An antibody Fv against a Streptomyces CdiI immunity protein

The starting design is an antibody Fv that sits across the helices and an adjoining loop of its target, a CdiI immunity protein domain-containing protein from Streptomyces. All structures and outcomes here are computed predictions and may not reflect real binding.

Target: MAENVQADPRFRNFFRAYLDLERGYENTGHLRRTLWSFRESYVALIRSGFEQIMSDGDFGIAEYERLTDIEFPDRETLHAYLRDMYDYLFGDAPEQPMPPG

Starting design: VH: EVQLQESGPSLVKPSQTLSLTCSVTGDSITDGFWSWIRKFPGNKLEYMGYILSPESIYYHPSLKSRISITRDTSKNQYYLQLNSVTTEDTATYYCARGISSYWGQGTSVTVSS VL: DIVLTQSPATLSVTPGDSVSLSCRASQSVFFNLHWYQQKSHESPRLLIKYIDTLMSGIPSRFSGSGSGTDFTLSINSVETEDFGMYFCQQSSLFQITFGGGTKLEIK

Here is the predicted structure of the unmutated complex.
Amino acid sequence: MAENVQADPRFRNFFRAYLDLERGYENTGHLRRTLWSFRESYVALIRSGFEQIMSDGDFGIAEYERLTDIEFPDRETLHAYLRDMYDYLFGDAPEQPMPPG
Amino acid sequence: EVQLQESGPSLVKPSQTLSLTCSVTGDSITDGFWSWIRKFPGNKLEYMGYILSPESIYYHPSLKSRISITRDTSKNQYYLQLNSVTTEDTATYYCARGISSYWGQGTSVTVSS
Amino acid sequence: DIVLTQSPATLSVTPGDSVSLSCRASQSVFFNLHWYQQKSHESPRLLIKYIDTLMSGIPSRFSGSGSGTDFTLSINSVETEDFGMYFCQQSSLFQITFGGGTKLEIK
């Protein structure tokens, strides 16, 4: 069985440090650079964790709210945000996405 | 709009170092992934690497021993240096923003005696 | 290394035909599969990212589908400007690779 990265404290702490209710609405323009300043193994862990939660058909708004205290209106909106965040952190999107409202 | 333009020599002799420049306008290179990609004769594409910052650089494993990607943020330029070239390095070289969302027009480089 | 195998190598069609281009990965790339078009004397253009997300400005006749190891680019009613090379690219992990391409040409 693949390692359960979404339960890993380091993955969960990434959300609490940068993407929770207090910080998820900030757009400093530095989060991608901050993530990539860590060791390669940590960057890989965060990437793997995003891939797991985005591929999990059962990962939804209740689980995300428990992690971040941010309410999303529906699962579709949450997964669009997570895809945009993945593209920002690991892809070519120029700006960090914002949670709703 | 982001625009990228490659410049450098079109002919390099074997065993020399290939040096290319990507000049970027319409965005700052201080953030984001700034890449080099090449297309061989026969339409094969190879992702060579990227730079995000001086501390965060990726090189394709097959090139790691002889490739260097650097940047000069004051000129908004980033650079490819490929050491010890052979005729197998003959290709069109592209600079690109992100993993591949914006591409330069490409510069043809021939490695020949 | 993750190998992307595109088929067919060449696809000869008449404008108005609908076509599907295949890309198969040697191991799962999750959703990290992207499609590019390259016309003669032009730079590659990103058409679709993450399997099925159509880039701004790309005609709706283009669509992507698939999962894991098997991916498809579909063009509904090919137009004359669509002829050229099509590449898939995977960006899973830190190793980024391209497929060998499919040439779409006029019959």

Binder residues carry H: or L: for the heavy or light chain, numbered sequentially along each; unprefixed residues are the target's. The heavy chain covers Arg32, Trp36 and the loop at Gly91 and Asp92. The light chain meets Arg47, Glu51 and the helix bearing Arg83, Tyr86 and Asp87. Each round mutates the parent, the best design so far.

Would H:Arg97Tyr/H:Gly98Phe make a better binder? No, a far worse one is predicted. In CDR-H3, H:Arg97 lies near the like-charged Arg32 and H:Gly98 grazes Asp92. The variant has no reliable placement, so any relief of repulsion goes unseen; two new rings may crowd the loop.

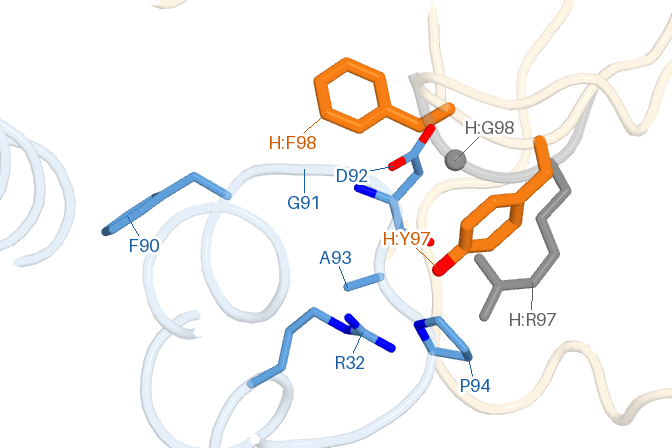
H:Arg97Tyr/H:Gly98Phe overlaid on the parent's pose near Arg32 and Asp92, with old side chains gray, new ones orange and target residues blue. The close-ups each come from a single predicted structure, whose polar contacts are dashed; some don't hold up in repeat predictions, and the text doesn't count them.

How does L:Asn32Arg affect binding? Very unfavourably, the prediction says. This CDR-L1 asparagine hydrogen-bonds to Glu51 and Tyr86. Arginine might seem a natural partner for the glutamate, but no dependable complex emerges, perhaps because it is too long.

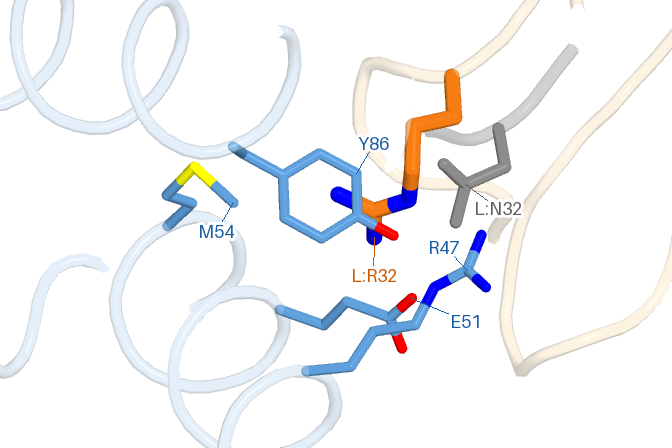
L:Asn32Arg with Glu51 and Tyr86.

What does H:Gly32Leu/L:Leu93Gln do to affinity? It raises predicted affinity, and this variant becomes the parent. In CDR-H1, glycine only brushes Arg32, while leucine also reaches lightly to Asp92, Ala93 and Pro94. In CDR-L3, glutamine loses the backbone hydrogen bond to Arg47. Elsewhere, L:Ser92 gains a hydrogen bond to Glu51, H:Asp31 trades its Arg32 salt bridge for a backbone hydrogen bond, and L:Asp52 loses its salt bridge to Arg83. Neither mutation can be credited alone.

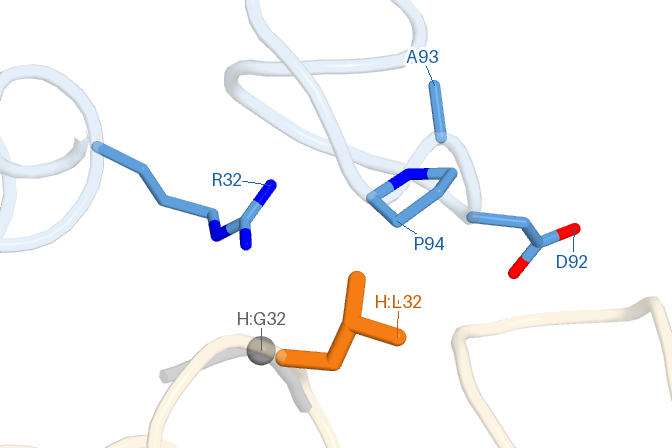
H:Gly32Leu with Arg32, Asp92, Ala93 and Pro94.

Does H:Phe33Val/L:Tyr50Arg give better affinity than the parent has? No, expected affinity is far poorer. H:Phe33 in CDR-H1 rests against Arg32, Trp36 and Phe90. L:Tyr50 in CDR-L2 lies on Arg83, Tyr86 and Asp87, hydrogen-bonding to the last. With both rings gone, the binder's position is uncertain, and either loss could be responsible.

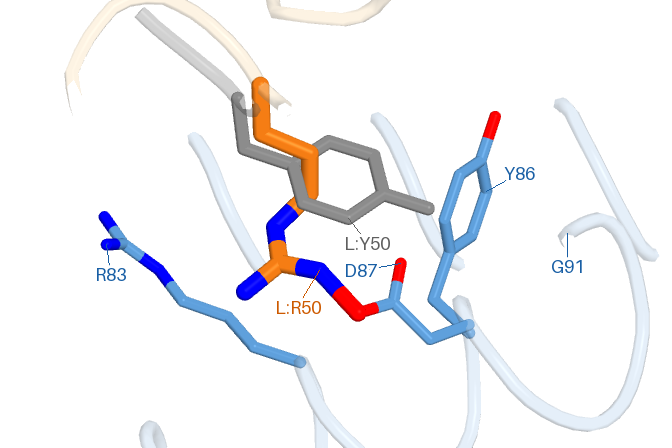
L:Tyr50Arg with Arg83, Tyr86 and Asp87.

Is H:Ser101Leu/L:Asn32Tyr a stronger or weaker binder? Much weaker, as modelled. H:Ser101 in CDR-H3 hydrogen-bonds to Asp92, which a leucine side chain cannot do, and tyrosine adds bulk where L:Asn32 meets Glu51 and Tyr86. Both are plausible causes, but there is no trustworthy structure to inspect.

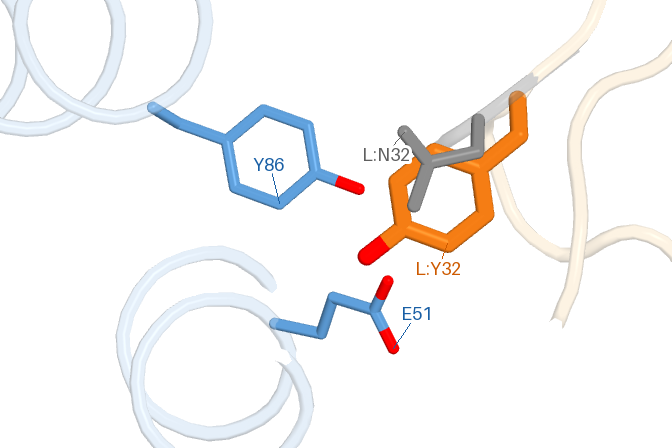
L:Asn32Tyr with Glu51 and Tyr86.

Would H:Leu32Trp/L:Ser91Ala improve on the parent? No, it is predicted to bind worse. Tryptophan packs against Arg32, Trp36, Phe90 and Gly91 and hydrogen-bonds to the loop, while the CDR-L3 alanine makes a backbone hydrogen bond to Arg47, which serine only grazed. However, H:Phe33 loses Arg32 and Trp36, and H:Arg97 nears Arg32 again. The new ring seems to compete with its neighbour, though the alanine may contribute.

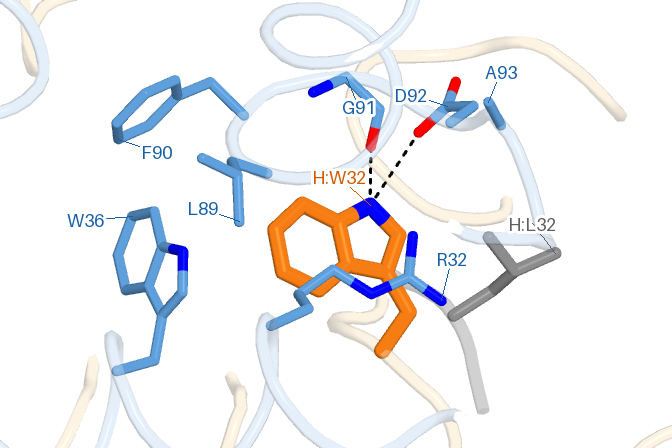
H:Leu32Trp with Arg32, Trp36 and the loop from Leu89 to Ala93.

What is the effect of H:Leu32Tyr alone? Computed binding suffers. Tyrosine presses on Arg32 and Pro94 more firmly than leucine, but H:Phe33 loses Phe90, H:Leu52 loses Arg32 and L:Phe31 loses Glu51. A ring here appears to win contact at other residues' expense.

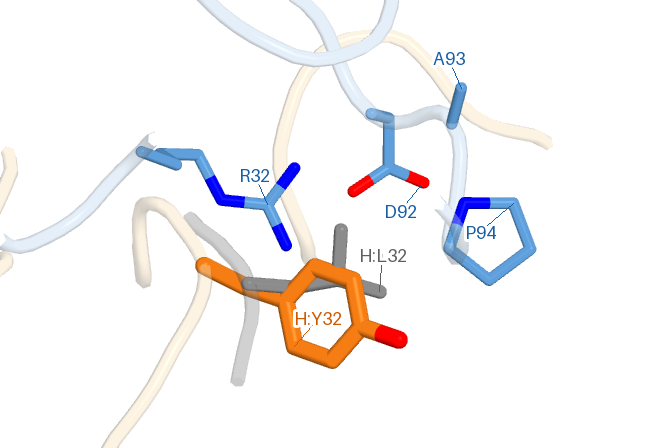
H:Leu32Tyr with Arg32, Asp92, Ala93 and Pro94.

What happens to affinity with L:Phe31Asp? It falls sharply in the prediction. The CDR-L1 phenylalanine covers Glu51, Met54 and Tyr86. With aspartate, the binder adopts a different pose and forms a salt bridge to Arg39. A small acid probably suits neither the greasy surface nor the glutamate at the original site.

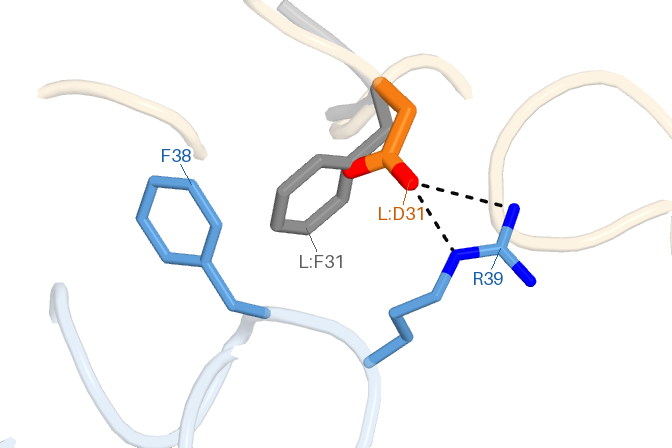
L:Phe31Asp with Phe38 and Arg39, the old binder overlaid on the new pose.

Does H:Phe33Tyr beat the parent's affinity? No, modelled affinity is much poorer. Tyrosine keeps Trp36 but gives up Arg32 and Phe90, and the hydrogen bonds from H:Asp31 to Arg32 and L:Ser92 to Glu51 disappear. That one hydroxyl costs so much suggests a close fit around the phenylalanine.

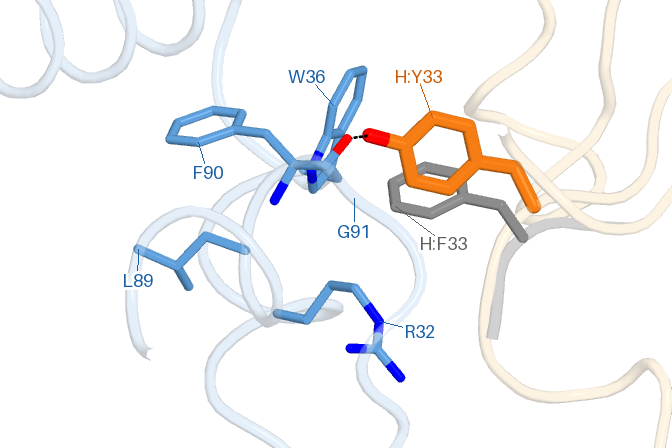
H:Phe33Tyr with Arg32, Trp36 and Phe90.

Is L:Tyr50Gln stronger or weaker than the parent? Weaker, by prediction. Glutamine makes a backbone hydrogen bond to Arg83 but loses the packing along that helix and the hydrogen bond to Asp87. A flexible amide seems a poor substitute for the broad ring.

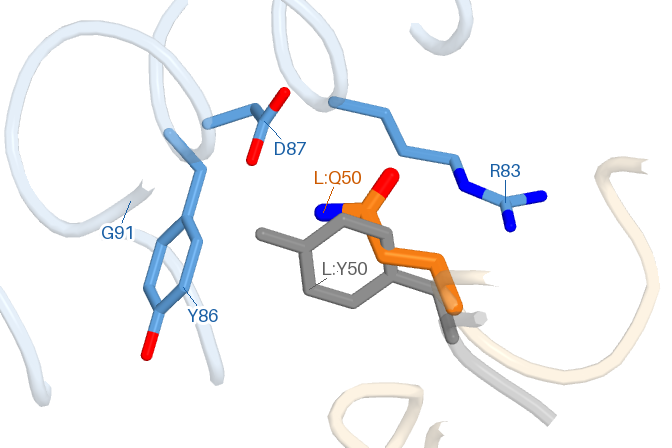
L:Tyr50Gln with Arg83, Tyr86 and Asp87.

Would L:Asn32Thr give a better binder? Yes, a better one is predicted, and it becomes the parent, keeping H:Leu32 and L:Gln93. Threonine gives up asparagine's hydrogen bonds and packs against both Glu51 and Tyr86. L:Ser92 also loses its bond to Glu51, and framework H:Arg71 approaches the like-charged Arg33, so the contacts do not fully explain the gain. Given the arginine and tyrosine results, compact shape may matter most here.

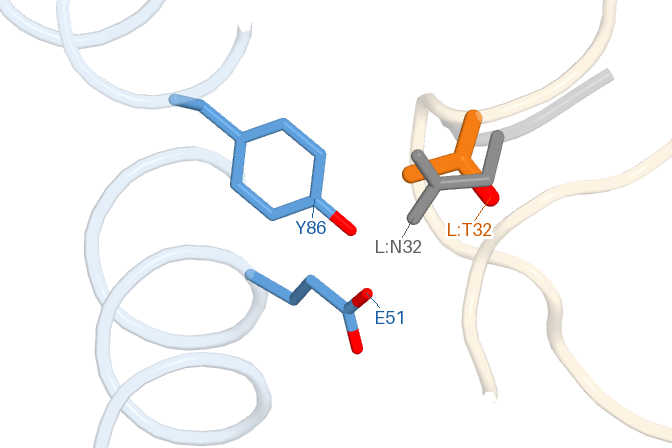
L:Asn32Thr with Glu51 and Tyr86.

How does H:Phe33Glu/H:Ser101Tyr bear on binding? Expected binding suffers badly. Glutamate retains Trp36 and forms a salt bridge with Arg47, but leaves Arg32 and Phe90. Tyrosine touches Asp92 without serine's backbone hydrogen bond. The binder shifts, pulling H:Tyr50 off Trp36 and H:Leu52 off Arg32, and the new charge pair apparently cannot compensate.

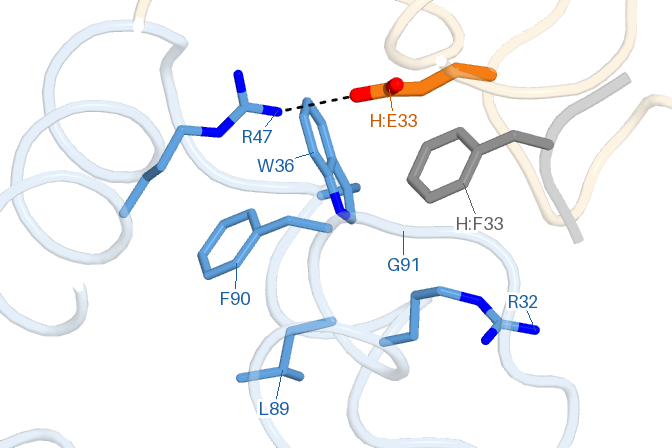
H:Phe33Glu with Arg32, Trp36, Arg47 and Phe90.

What does L:Phe30Gln do to affinity? It lowers computed affinity. This CDR-L1 ring lies across Glu51 and Gln52, whereas glutamine reaches only Glu51. Even polar side chains have carbon stems, which a ring probably covers better.

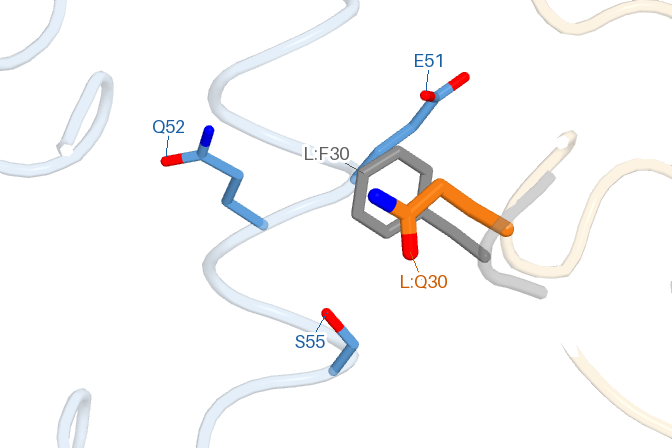
L:Phe30Gln with Glu51, Gln52 and Ser55.

Does H:Ser101Thr offer better affinity? No, predicted affinity is about equal, and the parent stays. Threonine preserves the packing and backbone hydrogen bond at Asp92 and adds a side-chain hydrogen bond. Either small hydroxyl residue seems to suit this acid.

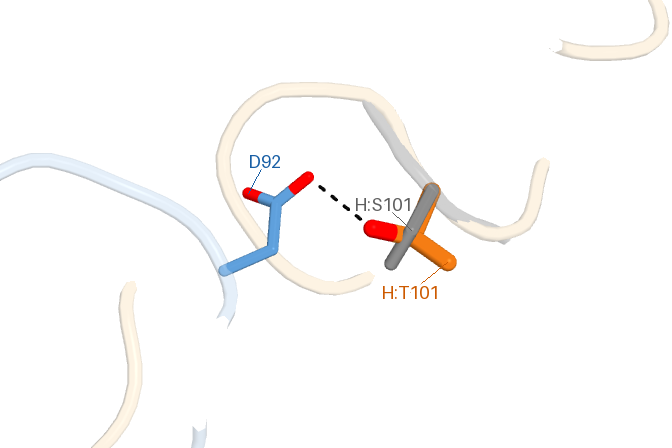
H:Ser101Thr with Asp92.

Is H:Leu32Phe/L:Tyr50Phe the stronger or weaker binder? Far weaker, in the model. H:Phe32 packs against Arg32 and the loop, while H:Leu52 loses Arg32 and H:Ile99 loses Gly91, echoing the earlier rings at this position. L:Phe50 keeps tyrosine's packing but cannot hydrogen-bond to Asp87. Each mutation's share of the loss is unknown.

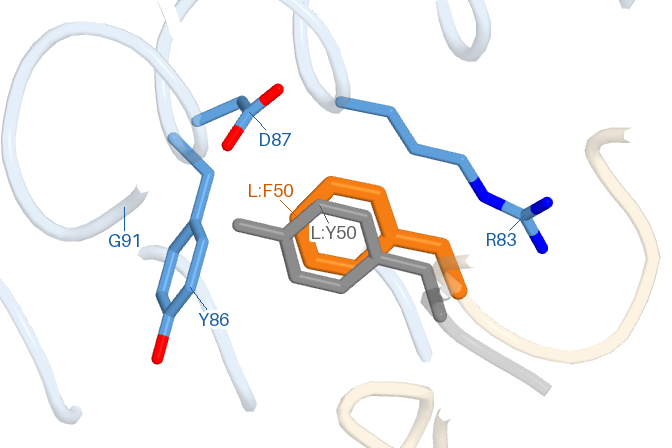
L:Tyr50Phe with Arg83, Tyr86 and Asp87.

Would H:Asp31Gln make a better binder? No, an equivalent one is expected, so it is not carried forward. This CDR-H1 position keeps its backbone hydrogen bond to Arg32 and loses the salt bridge it has with Arg33 in the parent, suggesting that the charge pair contributes little.

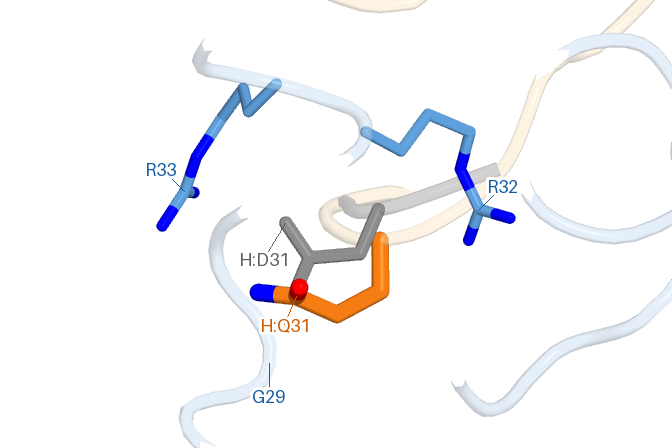
H:Asp31Gln with Gly29, Arg32 and Arg33.

What is the effect of L:Tyr50Asn? Predicted binding suffers greatly. Asparagine only skims Asp87, giving up tyrosine's packing and hydrogen bond, while H:Tyr50 loses Trp36 and H:Ile99 moves its packing from Gly91 to Asp92. Shorter than glutamine, it probably leaves still more of the helix uncovered.

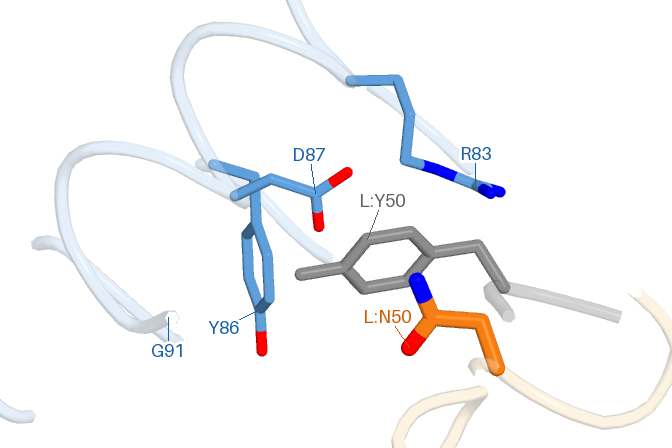
L:Tyr50Asn with Arg83, Tyr86 and Asp87.

The best design overall carries H:Gly32Leu/L:Leu93Gln/L:Asn32Thr. It is predicted to bind far better than the starting design, with moderate confidence in its interface.

Final design: VH: EVQLQESGPSLVKPSQTLSLTCSVTGDSITDLFWSWIRKFPGNKLEYMGYILSPESIYYHPSLKSRISITRDTSKNQYYLQLNSVTTEDTATYYCARGISSYWGQGTSVTVSS VL: DIVLTQSPATLSVTPGDSVSLSCRASQSVFFTLHWYQQKSHESPRLLIKYIDTLMSGIPSRFSGSGSGTDFTLSINSVETEDFGMYFCQQSSQFQITFGGGTKLEIK

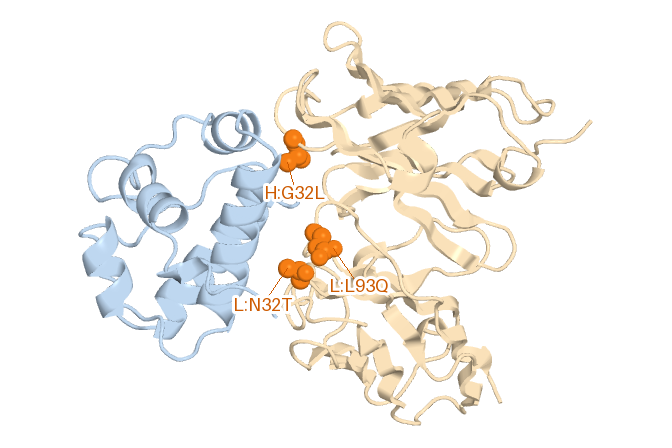
The final complex, with the target pale blue, the binder pale orange and side chains that differ from the start as orange spheres.

The predictions favour an interface carried by aromatic side chains: H:Phe33 against Arg32, Trp36 and Phe90; L:Phe31 over Glu51, Met54 and Tyr86; L:Phe30 across Glu51 and Gln52; and L:Tyr50 along Arg83, Tyr86 and Asp87, with its hydrogen bond to the aspartate. Beside these they prefer a compact threonine at L:32, leucine over a ring at H:32 (adopted together with L:Gln93), and serine or threonine at H:101 facing Asp92. H:31 tolerates either aspartate or glutamine.

They disfavour bulk at H:32 and L:32, the pair of rings at H:97 and H:98, an added hydroxyl at H:33, and trading the key rings for polar or charged side chains, even when a new salt bridge forms.